# Substitutions in a minibinder against the sulfur carrier protein ThiS

The target, ThiS from Marinomonas: MKIMLNDAPYEFTGKTLEDLVIELDKSQQGIAIALNQQVIPKSLWCSTGLDEQSLVFIFESIAGG

The starting binder, 81 residues long: NNKGSLSKEEQIAEDLFEFIDILEQYIKRVKDKTIRKKLKREVKEIRKALKKNFSKSALKRYMILLGIIFAILRKYVFAAQ

Folding the sequences together gives this model.
């Protein structure tokens, strides 16, 4: 499926936000994800599905610097 | 001893506290002082509300409100190009 990831098109092959984080090989610690302008907490990533209209933005903690 | 026994709502609330901490890091980098102060205040109020009430409906509202703050941050932190 085609999603928007950080304002760029991305060909996503999984189903959920958890799958996306894994596919992007990101540490789950210190990241924030918004789906369709709504922040999605880590506890809900495995149950939050994506589709063709999904607008995903991921940003990471700035550890001191 | 309180490890591993969190309800679903408690787990979501903890995750949202972590997301608030991350947003605050990015808010500090907003150069516009008026916008930075506004966003700081809004995030502070959401943190206070989350401490008092993390029912299912309240958590949904906080996720929406934090998403709006995030959209604003995108304009002021990442749209320098």
């Amino acid at each position: 499926m085609k999603i928007m990831l950080n304002d760029a098109p991305y060909e996503f092959t999984g189903k959920t936000l958890e799958d996306l984080v894994i596919e992007l090989d990101k540490s789950q610690q210190g990241i924030a994800i918004a789906l369709n302008q709504q922040v999605i907490p880590k506890s809900l990533w495995c149950s939050t599905g994506l589709d063709e209209q999904s607008l995903v933005f991921i940003f990471e903690s700035i550890a001191g610097g | 001893n309180n490890k591993g026994s969190l309800s679903k709502e408690e787990q979501i609330a903890e995750d949202l506290f972590e997301f608030i901490d991350i947003l605050e890091q990015y808010i500090k980098r907003v150069k516009d002082k008026t916008i930075r102060k506004k966003l700081k205040r809004e995030v502070k109020e959401i943190r206070k509300a989350l401490k008092k009430n993390f029912s299912k409906s309240a958590l949904k509202r906080y996720m929406i409100l934090l998403g709006i703050i995030f959209a604003i941050l995108r304009k002021y932190v990442f749209a320098a190009q």

The site on ThiS centres on two strands, which present Ala32, Ala34, Phe57 and Phe59 as a nonpolar surface. Around them lie a loop carrying Gln38 to Pro41, a short helix from Lys42 to Trp45, and further loop residues including Asp7, Ser61 and Ile62.

The binder meets this site with its first and third helices. Helix 1 runs from the target's Ser43 to its Ile62, while helix 3 reaches from the target's Gln38 loop to its two phenylalanines.

All structures and binding effects described here are computed, and none is measured. Each mutant is built on and compared with the working design, the best one so far, which at first is the starting binder.

## Ile12Tyr/Phe19Leu/Arg29Lys/Leu66Glu

In the prediction, this mutant looks like a worse binder than the working design. Beforehand, binder Ile12 rests on target Pro41 and Leu44, binder Phe19 on target Ala32 and Val39, and binder Arg29 on target Ile62, while binder Leu66 grazes target Val39. The mutant cannot be placed reliably on ThiS, so its contacts are unknown and no one substitution can be blamed. None is kept.

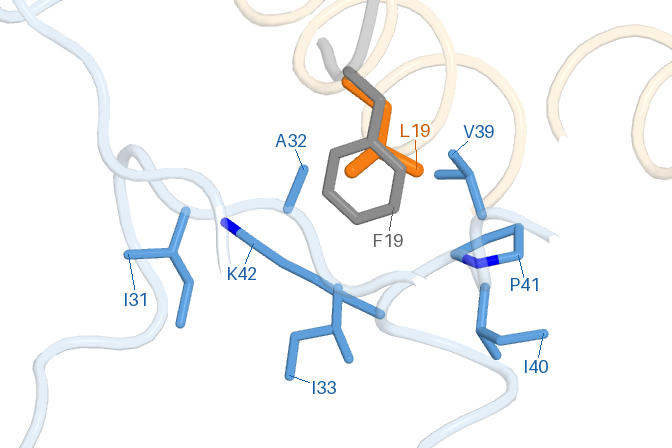
Phe19Leu near target Ala32 and Val39, with the old side chain gray, the new one orange and target residues blue. Each close-up shows one of several predicted models, with close polar atoms joined by dashes; the text counts only contacts that most of the models share.

## Gln11Arg

The computed binding verdict on Gln11Arg is steady. Binder Gln11, in helix 1, hydrogen-bonds through its backbone to target Ser43, whereas arginine only brushes that serine. The bond apparently matters little, and the working design is unchanged.

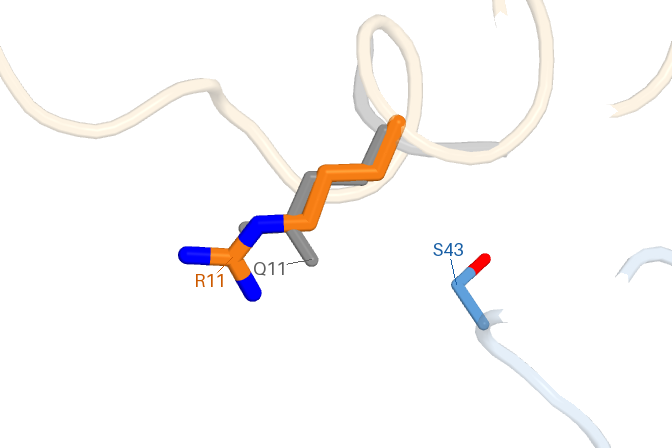
Gln11Arg beside target Ser43.

## Met63Gln

Checked in silico, Met63Gln looks like a wash. At this helix 3 position, both residues lie against target Gln38 and Pro41 and share a backbone-to-backbone hydrogen bond with target Val39. Glutamine adds another bond to that valine's backbone, but any gain may be offset by the cost of taking an amide out of water. Methionine stays.

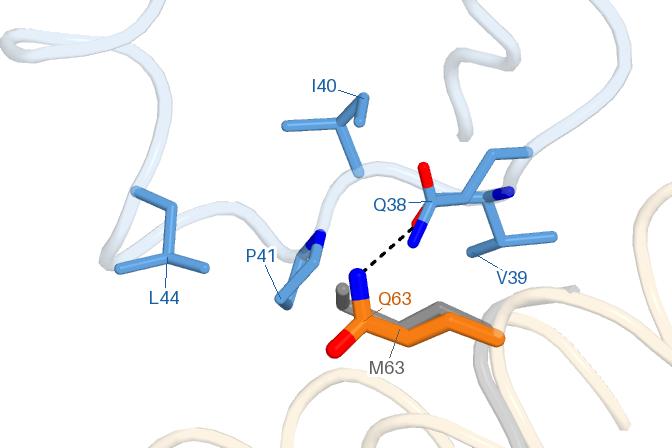
Met63Gln against target Gln38, Val39 and Pro41.

## Phe19Tyr

As a variant of the working design, Phe19Tyr is predicted to be a stronger binder. The helix 1 ring still covers target Ala32 and Val39 and now also meets Ile40 and Pro41. Tyrosine adds hydrogen bonds to target Trp45 and to the backbones of target Ile33 and Ile40. Its hydroxyl probably finds polar partners at the edge of a nonpolar patch without sacrificing aromatic packing. Meanwhile, binder Phe70 trades target Ala34 and Phe57 for Val39. Tyr19 enters the working design.

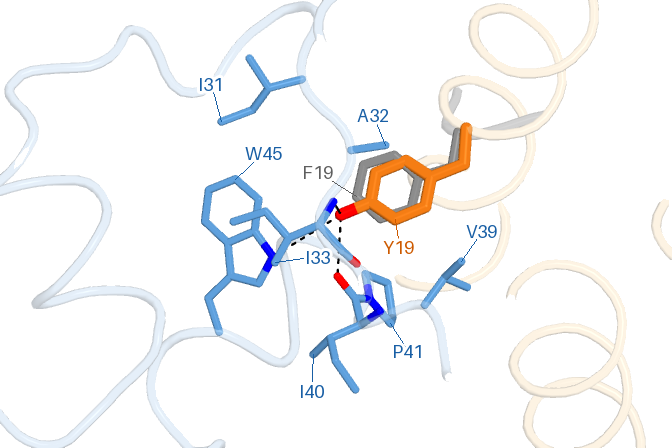
Phe19Tyr among target Ala32, Ile33, Val39, Ile40, Pro41 and Trp45.

## Met63Glu/Arg74Tyr

The model estimates that this helix 3 pair diminishes binding. Binder Glu63 keeps the backbone bond to target Val39 and hydrogen-bonds to Gln38, but loses contact with Ile40. Binder Tyr74 remains on target Phe57 and Phe59, exchanging arginine's salt bridge with Asp7 for packing against Asn6 and Asp7 and a bond to the Asn6 backbone. Binder Gln25 also stops packing against target Ser61. The lost salt bridge may contribute, though the two substitutions are not separated here. The pair is set aside.

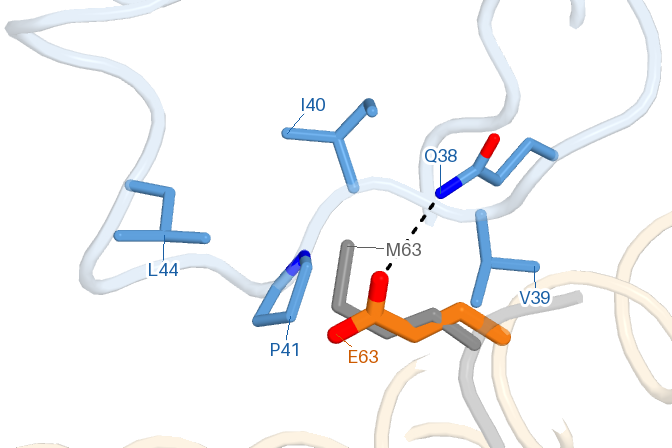
Met63Glu beside target Gln38, Val39, Ile40 and Pro41.

## Thr34Lys

Following Thr34Lys, predicted affinity is maintained. Binder position 34 lies in helix 2, and neither side chain makes lasting contact with ThiS, which plausibly explains the indifference to an added charge. Threonine is retained.

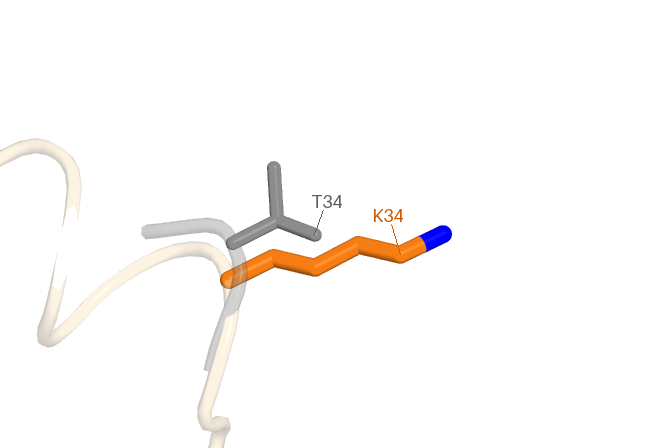
Thr34Lys, with no target residue near enough to draw.

## Ile22Thr/Arg74Asn

As modelled, this mutant looks like a far worse binder than the working design. Binder Ile22, in helix 1, fits against target Gly30, Ile31, Ala32 and Ser61; the smaller, more polar threonine only skims this region. Binder Asn74 keeps target Phe57 but loses Phe59 and the Asp7 salt bridge. Binder Glu18 and Gln25 lose hydrogen bonds to target Gly30 and Ser61 respectively, although binder Phe70 regains target Ala34. Shrinking a side chain on each helix probably loosens both, and neither change is kept.

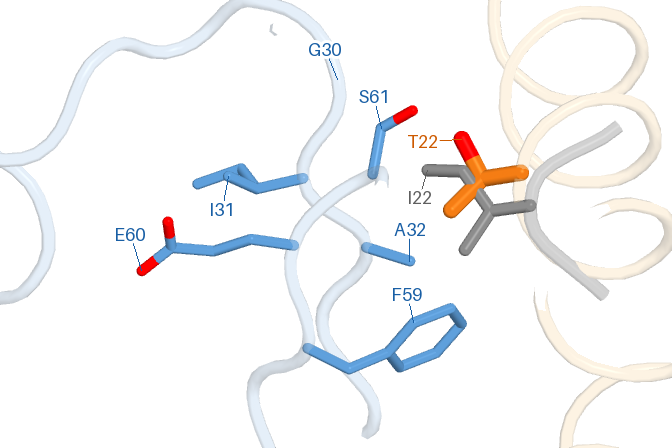
Ile22Thr near target Gly30, Ile31, Ala32 and Ser61.

## Leu16Asp

The predicted binding verdict on Leu16Asp is much worsened. Binder Leu16, in helix 1, makes only glancing contact with target Val39 and Pro41, and the mutant yields no dependable bound structure. Such light contacts do not explain so large a loss. Leucine may support the binder's own fold, or a carboxylate may be costly in nonpolar surroundings. Leucine stays.

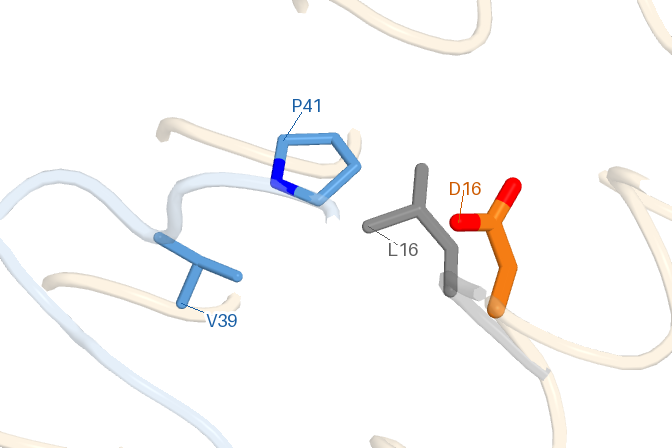
Leu16Asp near target Val39 and Pro41.

## Leu16Thr/Ile22Leu

In silico, Leu16Thr/Ile22Leu looks like a large downgrade. Binder Thr16 retains only a light touch on target Pro41, and binder Leu22 exchanges target Gly30 for Phe59. Binder Glu18 loses its bond to target Gly30, while binder Gln25 and Met63 lose packing against target Ser61 and Gln38 respectively. A polar residue at 16 could again be responsible, as could the altered branching at 22. Both are dropped.

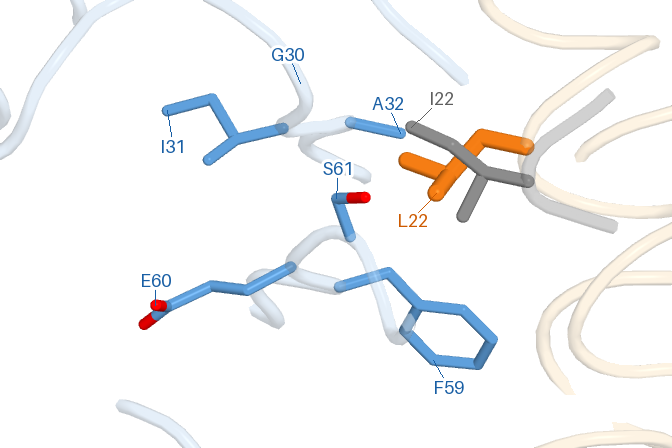
Ile22Leu among target Gly30, Ile31, Ala32, Phe59 and Ser61.

## Phe70Gln

Relative to the working design, Phe70Gln is expected to be a weaker binder. Binder Phe70, in helix 3, spans target Ala32, Val39 and Phe59. Glutamine keeps only Phe59 of these and hydrogen-bonds to the target's Phe57 backbone, while binder Leu23 picks up contact with Phe59. The new bond seems poor compensation for a ring covering nonpolar surface, and phenylalanine remains.

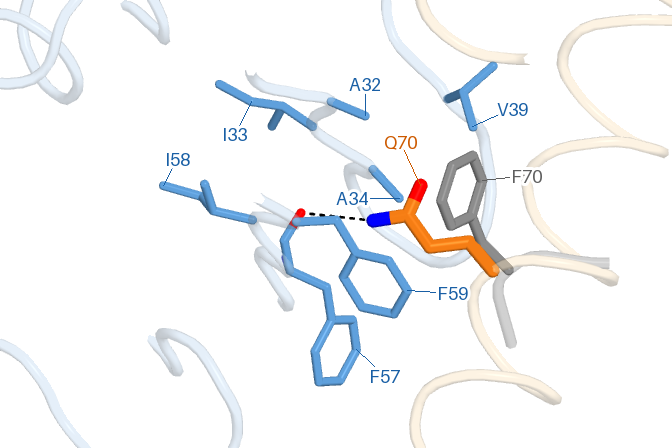
Phe70Gln facing target Ala32, Val39, Phe57 and Phe59.

## Gln11Arg/Leu73Val

The model estimates that Gln11Arg/Leu73Val boosts binding. Binder residue 11 just grazes target Ser43 before and after, and residue 73, in helix 3, has no persistent target contact in either form. The one gain is remote, between binder Gln25 and target Ala63, so the contacts offer little explanation. Gln11Arg alone was neutral on an earlier design, which points toward Val73 or the combination without settling the matter. Both join the working design.

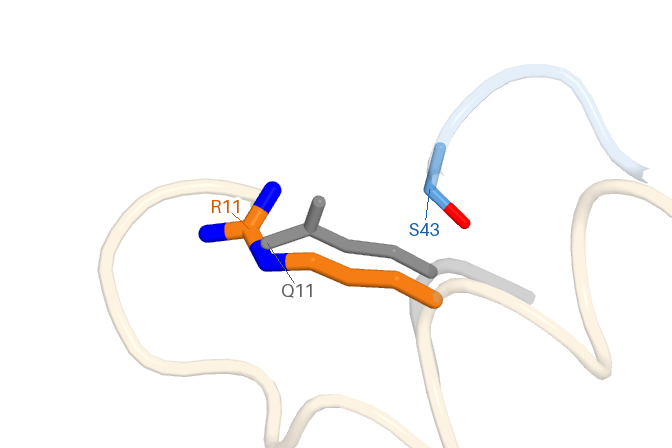
Gln11Arg next to target Ser43.

## Asn1Gly

With the working design as reference, computed affinity holds level after Asn1Gly. The binder's first residue sits in a loop and has no stable contact with ThiS either way. Binder Met63 loses its packing against target Gln38 at no evident cost. Glycine is not adopted.

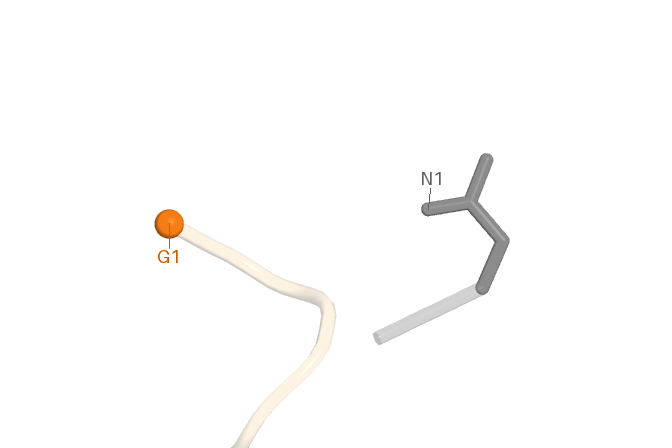
Asn1Gly, with the old binder laid onto the new pose and no target residue close enough to draw.

## Met63Glu

The modelled Met63Glu mutant looks like neither a better nor a worse binder than the working design. Glutamate preserves the backbone bond to target Val39 and the packing against Val39 and Pro41. Contact with target Gln38 disappears, as does that between binder Gln25 and target Ala63. As with glutamine, the backbone bond may matter more than side-chain polarity. The working design is unchanged.

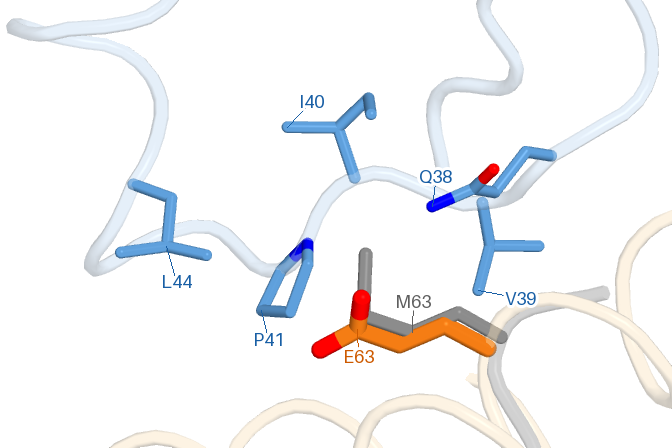
Met63Glu alongside target Gln38, Val39 and Pro41.

## Arg11Asn/Asp15Tyr/Tyr19Val/Ile64Leu

For this mutant, the computed binding verdict is worsened. Binder Asp15, in helix 1, hydrogen-bonds to the backbones of target Lys42 and Ser43 and to the Ser43 side chain, a natural role for a carboxylate at the start of the target's helix. Tyr15 replaces these bonds with one to the target's Ile31 backbone. Binder Val19 keeps target Ala32 and Val39 but none of tyrosine's hydrogen bonds.

Binder Asn11 leaves target Ser43, and binder Leu64 only brushes target Gln37 and Gln38, where isoleucine packed against the latter. Binder Glu18 loses its salt bridge to target Lys42, and binder Ile12 its contact with target Leu44. The lost polar bonds are a likely cause, but the blame cannot be divided. All four substitutions are discarded.

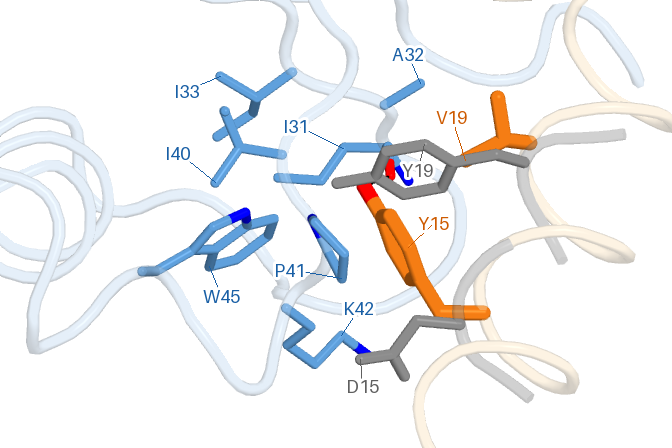
Asp15Tyr and Tyr19Val near target Ile31, Ala32, Pro41, Lys42 and Trp45.

## Ile22Val/Met63Leu

Checked computationally, Ile22Val/Met63Leu looks like a downgrade. Binder Val22 keeps target Gly30 and Ser61 but swaps Ile31 for Phe59. Binder Leu63 still touches target Val39 and Pro41, yet lacks the backbone bond to Val39. Binder residues 63 and 64 both lose packing against target Gln38, and binder Gln25 loses its hold on target Ala63. Even conservative changes can apparently disturb the fit, though either could be at fault. Neither is carried forward.

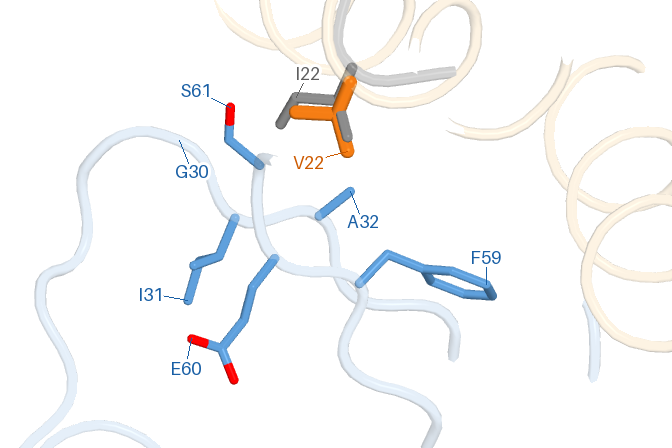
Ile22Val beside target Gly30, Ile31, Phe59 and Ser61.

## Met63Glu/Ala71Met/Arg74Tyr/Phe78Ile

Compared with the working design, this helix 3 mutant is predicted to bind ThiS more strongly. Binder Ala71 and Phe78 have no lasting target contacts, whereas Met71 reaches target Phe57 and Phe59, and Ile78 reaches Phe59. Binder Tyr74 lies on both rings and replaces the salt bridge to target Asp7 with hydrogen bonds to Asp7 and the Asn6 backbone. Binder Glu63 keeps the backbone bond to target Val39 while losing Gln38.

Met63Glu/Arg74Tyr was unfavorable on an earlier design, and Met63Glu alone is neutral. Fuller coverage of the target's aromatic pair by Met71 and Ile78 is therefore a reasonable explanation, although no mutant isolates it. All four substitutions are kept.

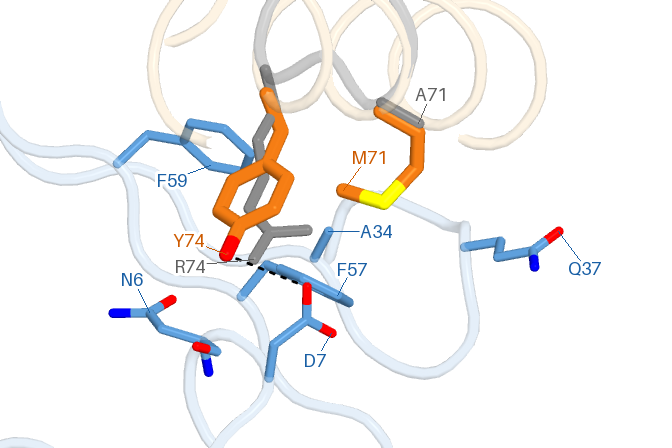
Arg74Tyr and Ala71Met by target Asn6, Asp7, Phe57 and Phe59.

## The final design

The best design overall carries Gln11Arg/Phe19Tyr/Met63Glu/Ala71Met/Leu73Val/Arg74Tyr/Phe78Ile. It is predicted to bind far better than the starting binder, and its interface is modelled with confidence.

Final sequence: NNKGSLSKEERIAEDLFEYIDILEQYIKRVKDKTIRKKLKREVKEIRKALKKNFSKSALKRYEILLGIIFMIVYKYVIAAQ

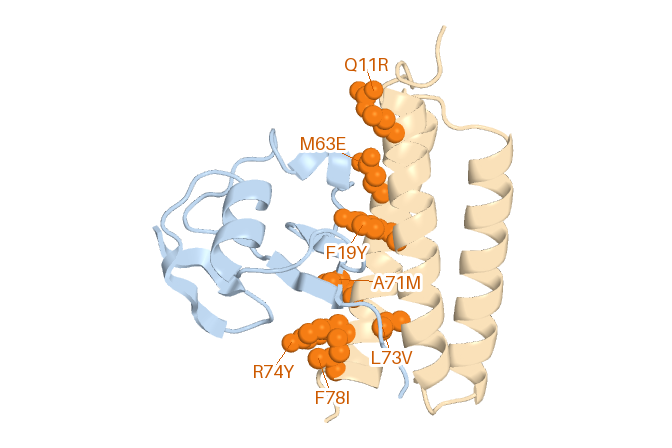
The whole final complex, with the target pale blue, the binder pale orange and side chains that differ from the start as orange spheres.

## What ThiS wants from a binder

On binder helix 1, the predictions favor tyrosine at 19, the one gain traced to a single substitution: it combines nonpolar packing with hydrogen bonds to target Ile33, Ile40 and Trp45. They also favor leucine at 16, despite its slight contact. Aspartate at 15, capping the target's short helix, and isoleucine at 22, against target Gly30 and Ile31, look worth preserving, although their replacements all come with other changes. Binder Ile12, Glu18, Gln25, Tyr26 and Arg29 complete this face but are not tested individually.

On helix 3, the predictions favor phenylalanine at 70 and, as a group, Met71, Tyr74 and Ile78 around target Phe57 and Phe59. Binder position 63 accepts methionine, glutamine or glutamate, all of which keep the backbone bond to target Val39.

The predictions argue against aspartate at binder position 16 and glutamine at 70 and, less directly, against reshaping 22 or shortening 19 or 74. An added hydrogen bond is not enough by itself: the clearest predicted gain comes when new bonds accompany packing that is preserved and extended.